# Single substitutions in a minibinder against a mycobacterial ANTAR domain-containing protein

The binder covers a largely helical surface of its target, an ANTAR domain-containing protein from Mycobacteriaceae. Leucine, valine and alanine make up much of this surface, with a few polar side chains among them. The binder has 69 residues and forms three helices.

Target sequence: MTQLDIEIEPEHQAIGARLGLALVDGDPDRVDAALSEAATAGLDATLAILAVQTRNLVAALMILQGLEDTRAVFARTILDAGLASDG

Starting binder sequence: SKEEVKQLVKDFLAYVKQLKKLHPNDPRKQEIFSQMIDAKEAIITAIDNNDIVKILKGLVDLTKAVLAS

The predicted pose of the binder on its target:
């Protein structure tokens, strides 16, 4: 369960989505426009955009790496956590 | 709330570090995952400095690295 409880306004979600789409499309004019929107909205908005886009990038990276690599990452993380616990 | 955002960034960083360990003999993956790690470390520093421009630059750099992977 995610412990992040940031108030995310739809306008800020839209700015993040426009930035992401512009980057996918390789359109520098739209990238600049989205960056200007985020900067104008201020620090709290920029942090909300970062949080949303980080979650989106985690999902994208899992898809790009495939299920076997993703499973291996989780299995290794569990093992490392168990080894850090000693009695 | 800055601490909550930083923790999310750190969780992503931990995931990428594990991916990097899974591919020790793949120089292309080593480089692209290192770019992701560098971008996230820059973002954490920028958050601490309240530096909107650098937060956004880091997010752009990170997104480009993910798309290239």
């Amino acid at each position: 369960m995610t412990q992040l409880d940031i108030e995310i306004e739809p306008e800020h979600q839209a700015i993040g989505a426009r930035l992401g789409l512009a980057l996918v499309d390789g359109d520098p004019d739209r990238v600049d426009a989205a960056l200007s929107e985020a900067a104008t909205a201020g620090l709290d908005a920029t942090l909300a955009i970062l949080a949303v886009q980080t979650r989106n990038l985690v999902a994208a990276l899992m898809i790009l790496q495939g299920l076997e690599d993703t499973r291996a990452v989780f299995a290794r993380t569990i093992l490392d956590a168990g080894l850090a616990s000693d009695g | 709330s800055k601490e909550e955002v930083k923790q999310l960034v750190k969780d992503f960083l931990a995931y990428v570090k594990q991916l990097k360990k899974l591919h020790p003999n793949d120089p292309r993956k080593q480089e692209i995952f290192s770019q992701m790690i560098d971008a996230k470390e820059a973002i954490i520093t920028a958050i601490d400095n309240n530096d909107i421009v650098k937060i956004l630059k880091g997010l752009v750099d990170l997104t480009k690295a993910v798309l290239a992977s």

All structures and outcomes here are computed, and none is a laboratory measurement. Each design makes one change to the parent sequence, meaning the best design up to that point, and is compared with it.

## 1. Y15L

Y15L probably leaves the binder holding the target far less tightly. In the parent, Y15 of helix 1 lies against target L61, M62 and V73. The variant cannot be placed with confidence, so its contacts are unknown. Leucine is also hydrophobic, but may lack the reach and broad face of the aromatic ring. Tyrosine is retained.

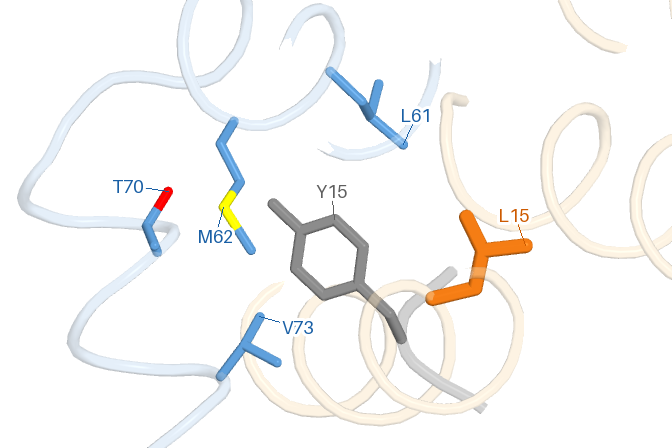
Y15L laid onto the parent's pose near target L61, M62, T70 and V73, with the old side chain gray, the new one orange and target residues blue. Here and below, any dashes link polar atoms that lie close in one sampled model; the discussion ignores those that don't recur across predictions.

## 2. S1M

For S1M, predicted binding stays put. The binder's N-terminal serine only grazes target I6, whereas methionine reaches I6, L47 and A48. Added contact at a presumably mobile chain end may be worth little, and the change is not kept.

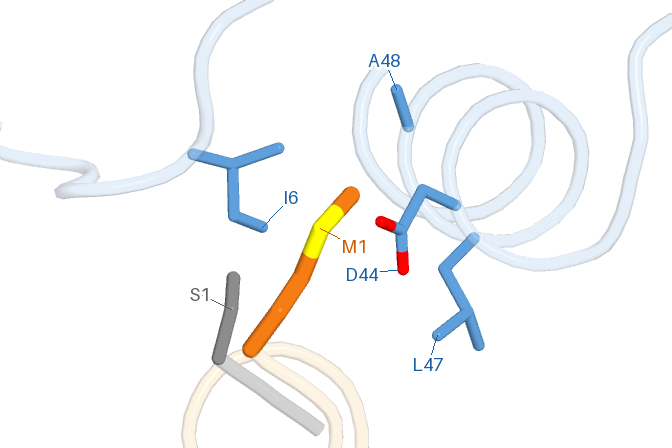
S1M with target I6, D44, L47 and A48.

## 3. H23N

The H23N variant shows poorer predicted binding. H23, in the loop after helix 1, forms a hydrogen bond with target D69, while asparagine makes no lasting contact. Losing that bond may account for the decline in this parent, which stays unchanged.

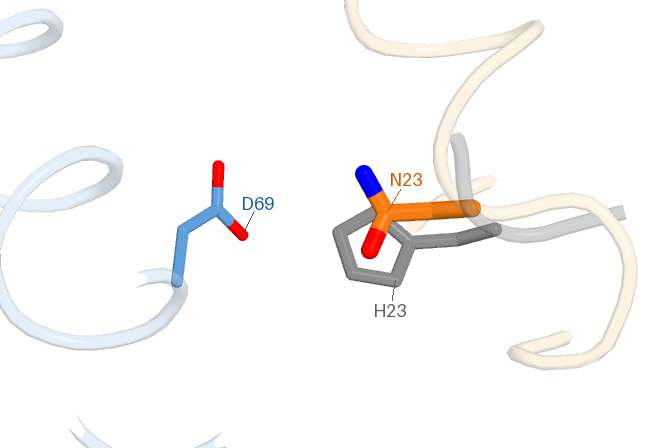
H23N with target D69.

## 4. E31R

Under E31R, modelled binding is essentially unaffected. Neither side chain at this helix 2 position engages the target, which may explain why reversing the charge is tolerated. Elsewhere, binder L22 gains contact with target V73 and binder V60 loses target L23. The change is dropped.

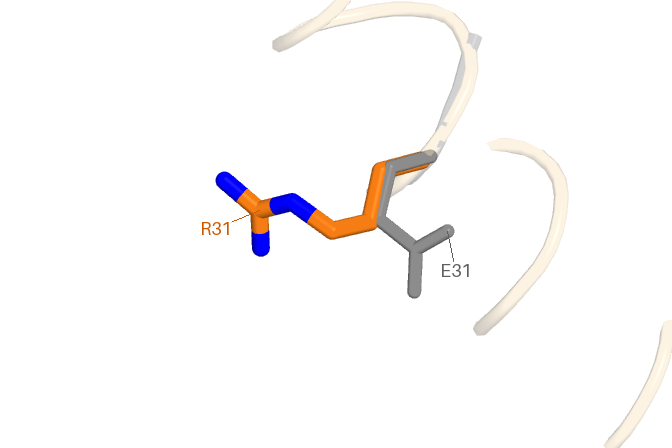
E31R, with no target residue close enough to draw.

## 5. P24A

Once P24A is made, the binder is expected to grip about as tightly as the parent does. Neither proline nor alanine at this loop position has a stable target contact, although binder F12 loses its contact with target L57. The starting sequence remains the parent.

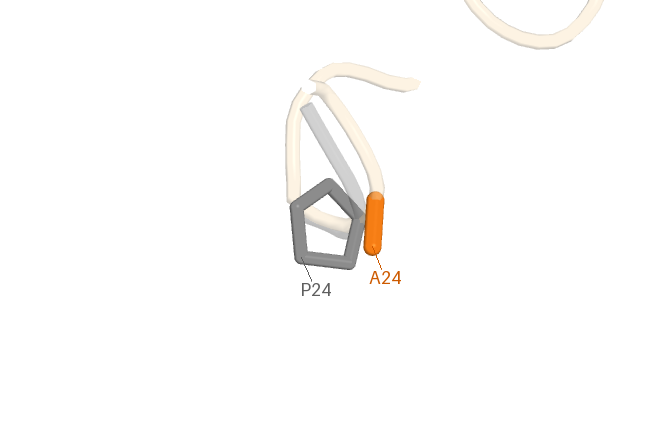
P24A, with no target residue within drawing range.

## 6. Q18E

Under Q18E, predicted affinity holds steady. Q18 in helix 1 touches target V73 and R76 and hydrogen-bonds to D80. Glutamate keeps none of these contacts, and binder Y15 and L19 also lose target V73. This edge of the interface therefore seems to contribute little. The change is not adopted.

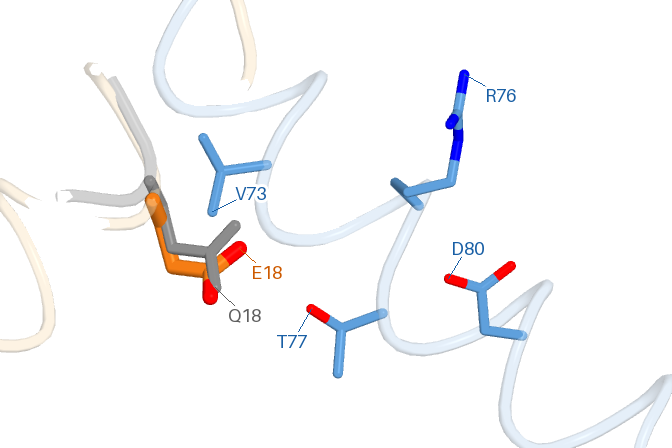
Q18E with target V73, R76, T77 and D80.

## 7. K40I

K40I probably makes the binder hold the target more tightly. K40 in helix 2 hydrogen-bonds to target T54, whereas isoleucine has no persistent target contact. Elsewhere, binder K2 gains target L47 and binder V5 gains target A51, while binder L59 loses target L19.

The benefit appears indirect. Placing a lysine beside a hydrophobic interface can cost more in lost solvation than a hydrogen bond repays, and removing it may let helix 1 settle closer. The K40I design becomes the parent sequence.

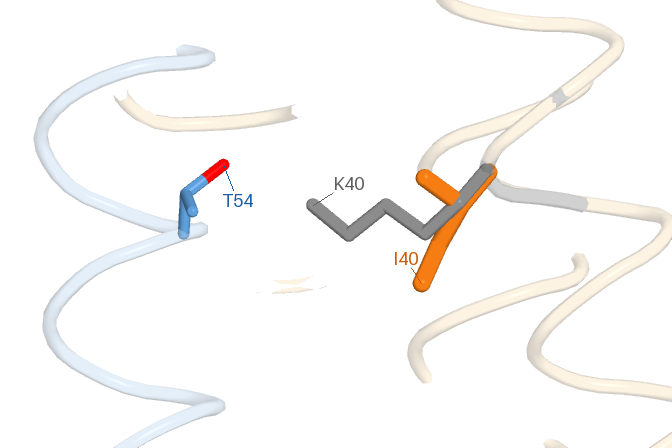
K40I with target T54.

## 8. M36R

For M36R, computed binding goes down. M36 in helix 2 rests against target L61, which arginine only brushes. A new hydrogen bond between binder T63 and target Q53 does not make up the difference. The leucine probably needs nonpolar cover that a charged side chain supplies poorly, so methionine stays.

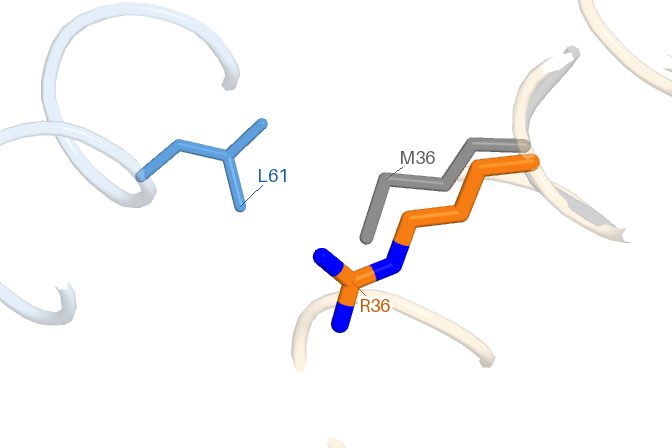
M36R with target L61.

## 9. K64I

The K64I variant shows little change in predicted binding. Both side chains at this helix 3 position touch target L23. The hydrocarbon stem of lysine apparently serves as well as isoleucine, and the parent is kept.

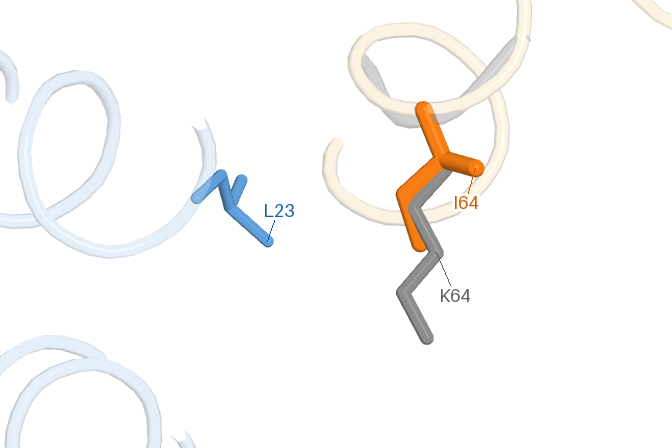
K64I with target L23.

## 10. L62K

Under L62K, modelled binding is far worse. L62 in helix 3 contacts target L57. Lysine keeps that contact and adds a hydrogen bond to target T54, but the pose shifts and binder Y15 loses target M62. The likely cause is a charge placed in the hydrophobic middle of the interface. The change is discarded.

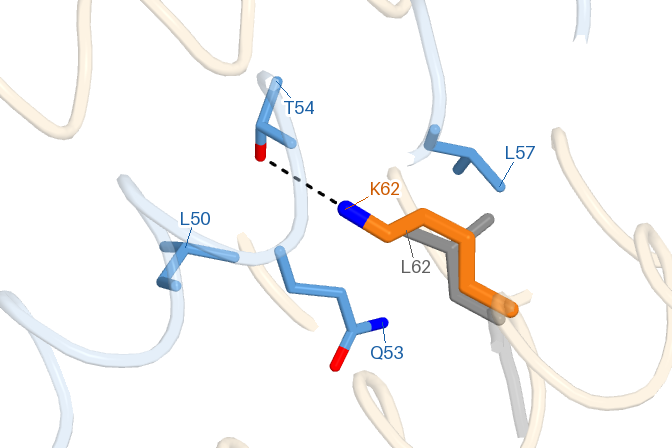
L62K with target L50, Q53, T54 and L57, the parent binder laid onto the new pose.

## 11. H23T

Once H23T is made, the binder is predicted to grip about as tightly as its parent. In the K40I background, loop residue H23 no longer bonds to target D69 and only skims Q65. Threonine makes no stable contact. The contrast with H23N may mean that histidine now has little to lose, although both the parent and the replacement differ. Histidine is retained.

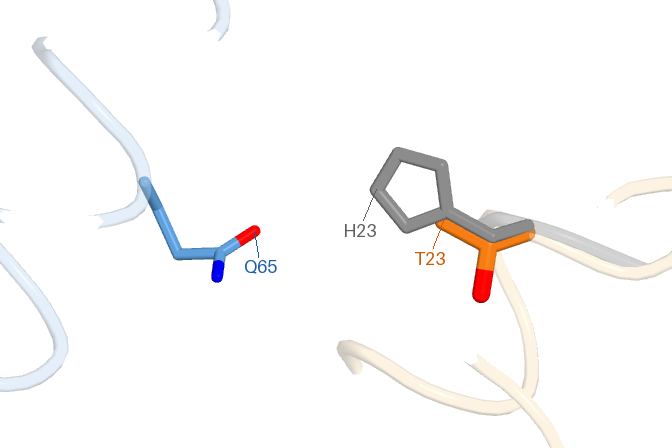
H23T with target Q65.

## 12. I47W

Under I47W, predicted affinity goes down. Isoleucine and tryptophan at this helix 2 position both contact target L47 and L50. With tryptophan, however, binder V5 loses those same leucines and binder L56 loses target L35. The bulky ring seems to crowd out neighbouring contacts, and it is not carried forward.

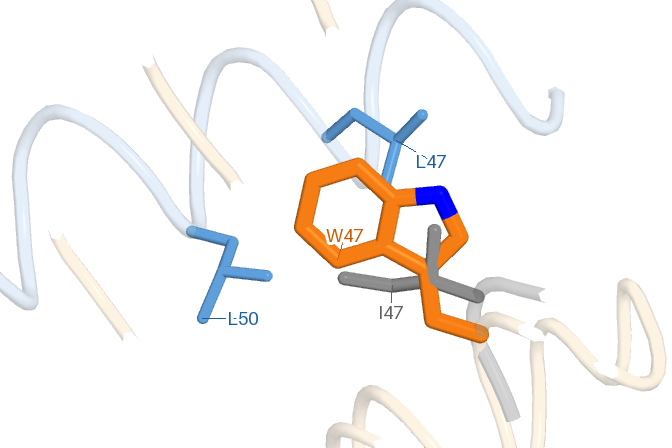
I47W with target L47 and L50.

## 13. I47R

I47R probably leaves the binder attached far less tightly. The parent's isoleucine sits against target L47 and L50, but the arginine variant yields no reliable binding arrangement. Together with I47W, this suggests that the site needs a side chain both nonpolar and modest in size. Isoleucine stays.

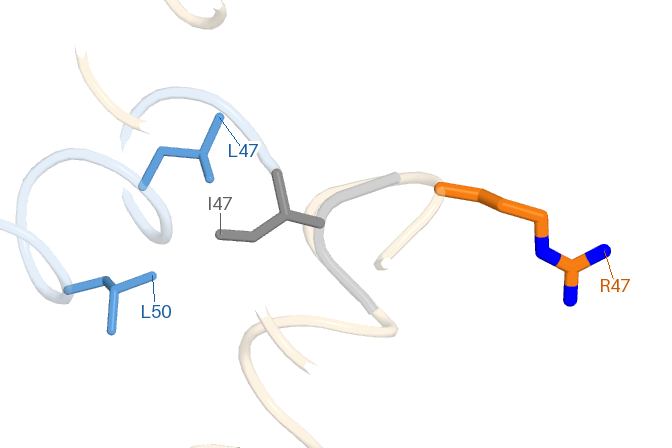
I47R laid onto the parent's pose, with target L47 and L50.

## 14. L56F

For L56F, predicted binding goes down sharply. L56 in helix 3 nestles among target L35, A38, A39 and T46. Phenylalanine loses A39 and reaches I49 instead, while binder E4 gains target L4. The rigid ring may fit poorly in a recess that suits leucine, although the contacts alone do not explain so large a drop. The parent is unchanged.

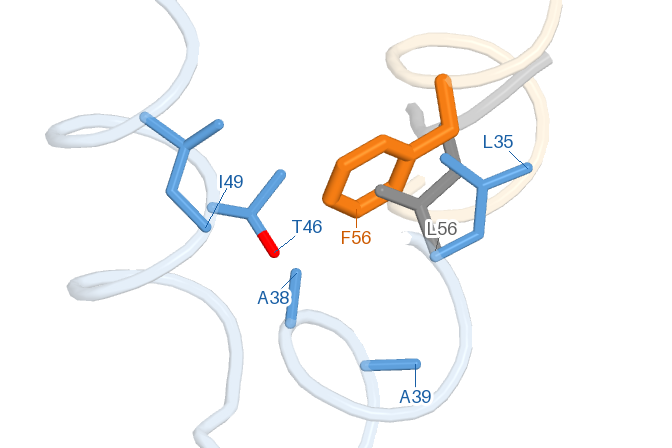
L56F with target L35, A38, A39, T46 and I49.

## 15. M36A

The M36A variant shows poorer computed binding. Alanine is too short to keep the contact that this helix 2 methionine makes with target L61. As with M36R, the result suggests that L61 needs cover from a long nonpolar side chain. Methionine is again retained.

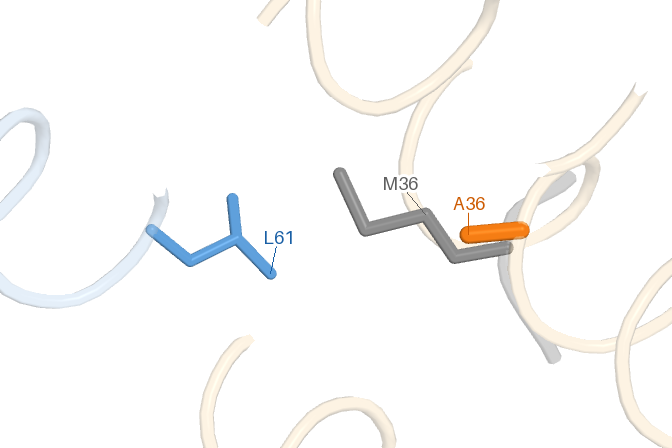
M36A with target L61.

## 16. I52S

Under I52S, binding is predicted to be worse. I52, early in helix 3, spans target A39, G42, L43 and T46. Serine keeps only T46, and a new contact between binder I55 and target L50 does not compensate. A small polar residue probably leaves this patch underfilled. The change is rejected.

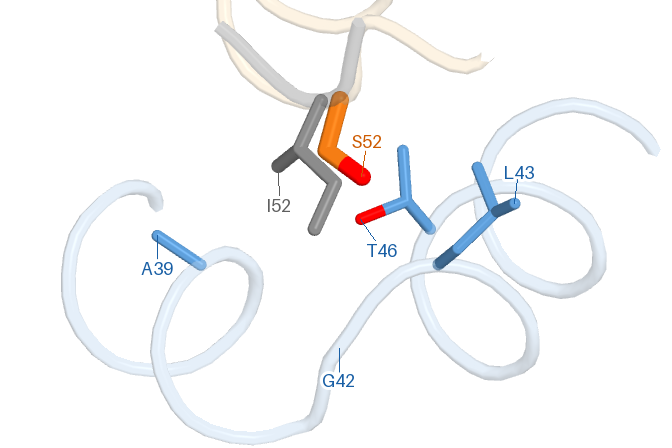
I52S with target A39, G42, L43 and T46.

## 17. P24A

Once P24A is made in the K40I parent, the binder is expected to grip more tightly. The loop position still has no stable target contact with either residue, but binder L59 regains target L19. Replacing proline frees the backbone and may let the helices adjust, though the contacts do not establish this.

The same change is neutral in design 5, so its effect may depend on K40I. The K40I/P24A design becomes the parent sequence.

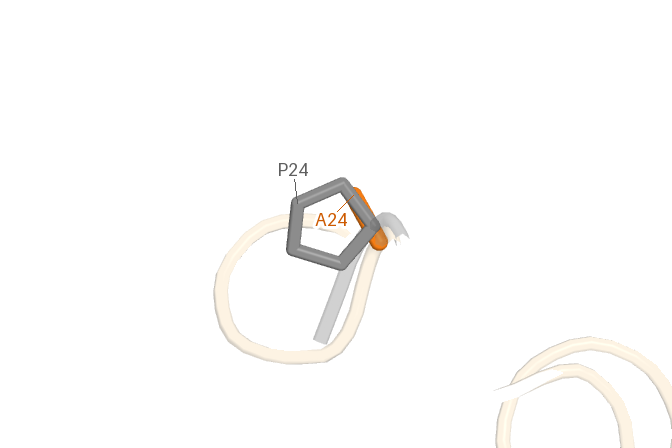
P24A in the K40I background, with no target residue near enough to draw.

## 18. R28S

Under R28S, modelled affinity goes down. R28 in helix 2 makes only glancing contact with target E68, and serine makes none, while binder F33 gains target Q65. So slight a contact explains little, but arginine may also attract the glutamate from a distance. It is kept.

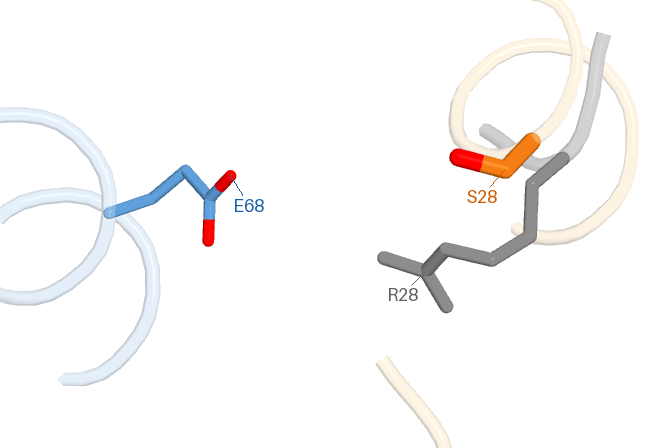
R28S with target E68.

## 19. K64R

K64R probably leaves the binder holding the target just as tightly. Arginine in helix 3 touches target L23 as lysine does, although binder L59 loses target L19. Like K64I, this suggests that the position needs only some hydrocarbon next to L23. The parent stands.

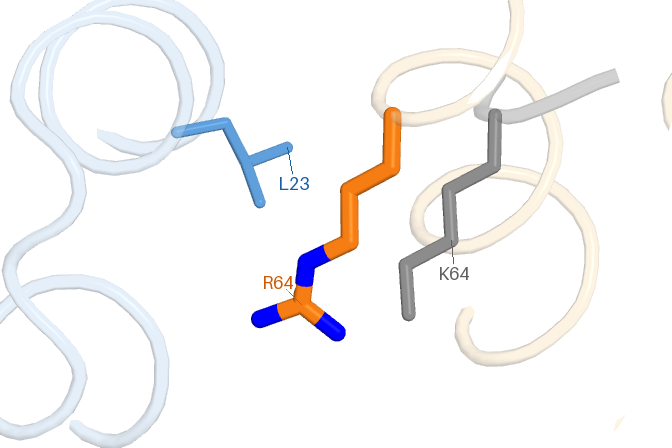
K64R with target L23.

## Final design and what the target favors

The best design overall is K40I/P24A. It is predicted to bind far better than the starting sequence, and its interface is modelled with confidence.

Final binder sequence: SKEEVKQLVKDFLAYVKQLKKLHANDPRKQEIFSQMIDAIEAIITAIDNNDIVKILKGLVDLTKAVLAS

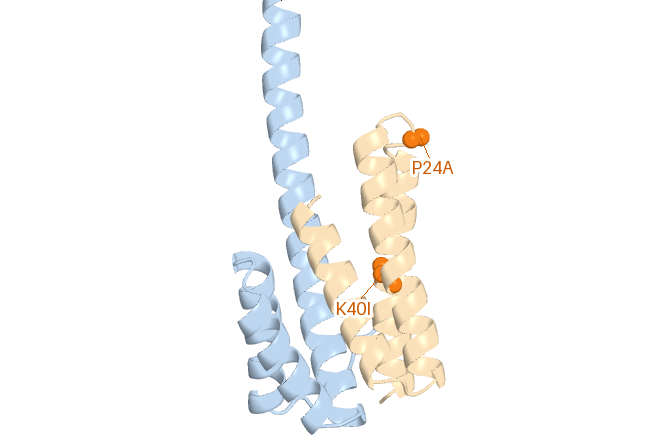
The final complex, with the target pale blue, the binder pale orange and the changed side chains A24 and I40 as orange spheres.

The predictions favor close-fitting hydrophobic side chains along the target's helices. Binder Y15 and M36 cover target L61, and appear to need an aromatic ring and a long nonpolar chain, respectively. Binder I47 against target L47 and L50, I52 against A39 and L43, L56 against L35 and A38, and L62 against L57 all favor their medium-sized aliphatic residues over the replacements tried. Binder V5, L8, F12, L59 and T63 also carry the modelled interface, but are untested.

At the rim, the models favor keeping binder R28 near target E68, which also forms a salt bridge with binder K29. Binder positions 1, 18, 31 and 64 tolerate the changes tried. Isoleucine at binder position 40, and then alanine at 24, improve predicted binding without stable target contacts of their own.

The predictions argue against positive charges at binder positions 36, 47 and 62, aromatic bulk at 47 and 56, and smaller side chains at 15, 36 and 52. For this target they favor a snug nonpolar fit over extra hydrogen bonds within the hydrophobic face.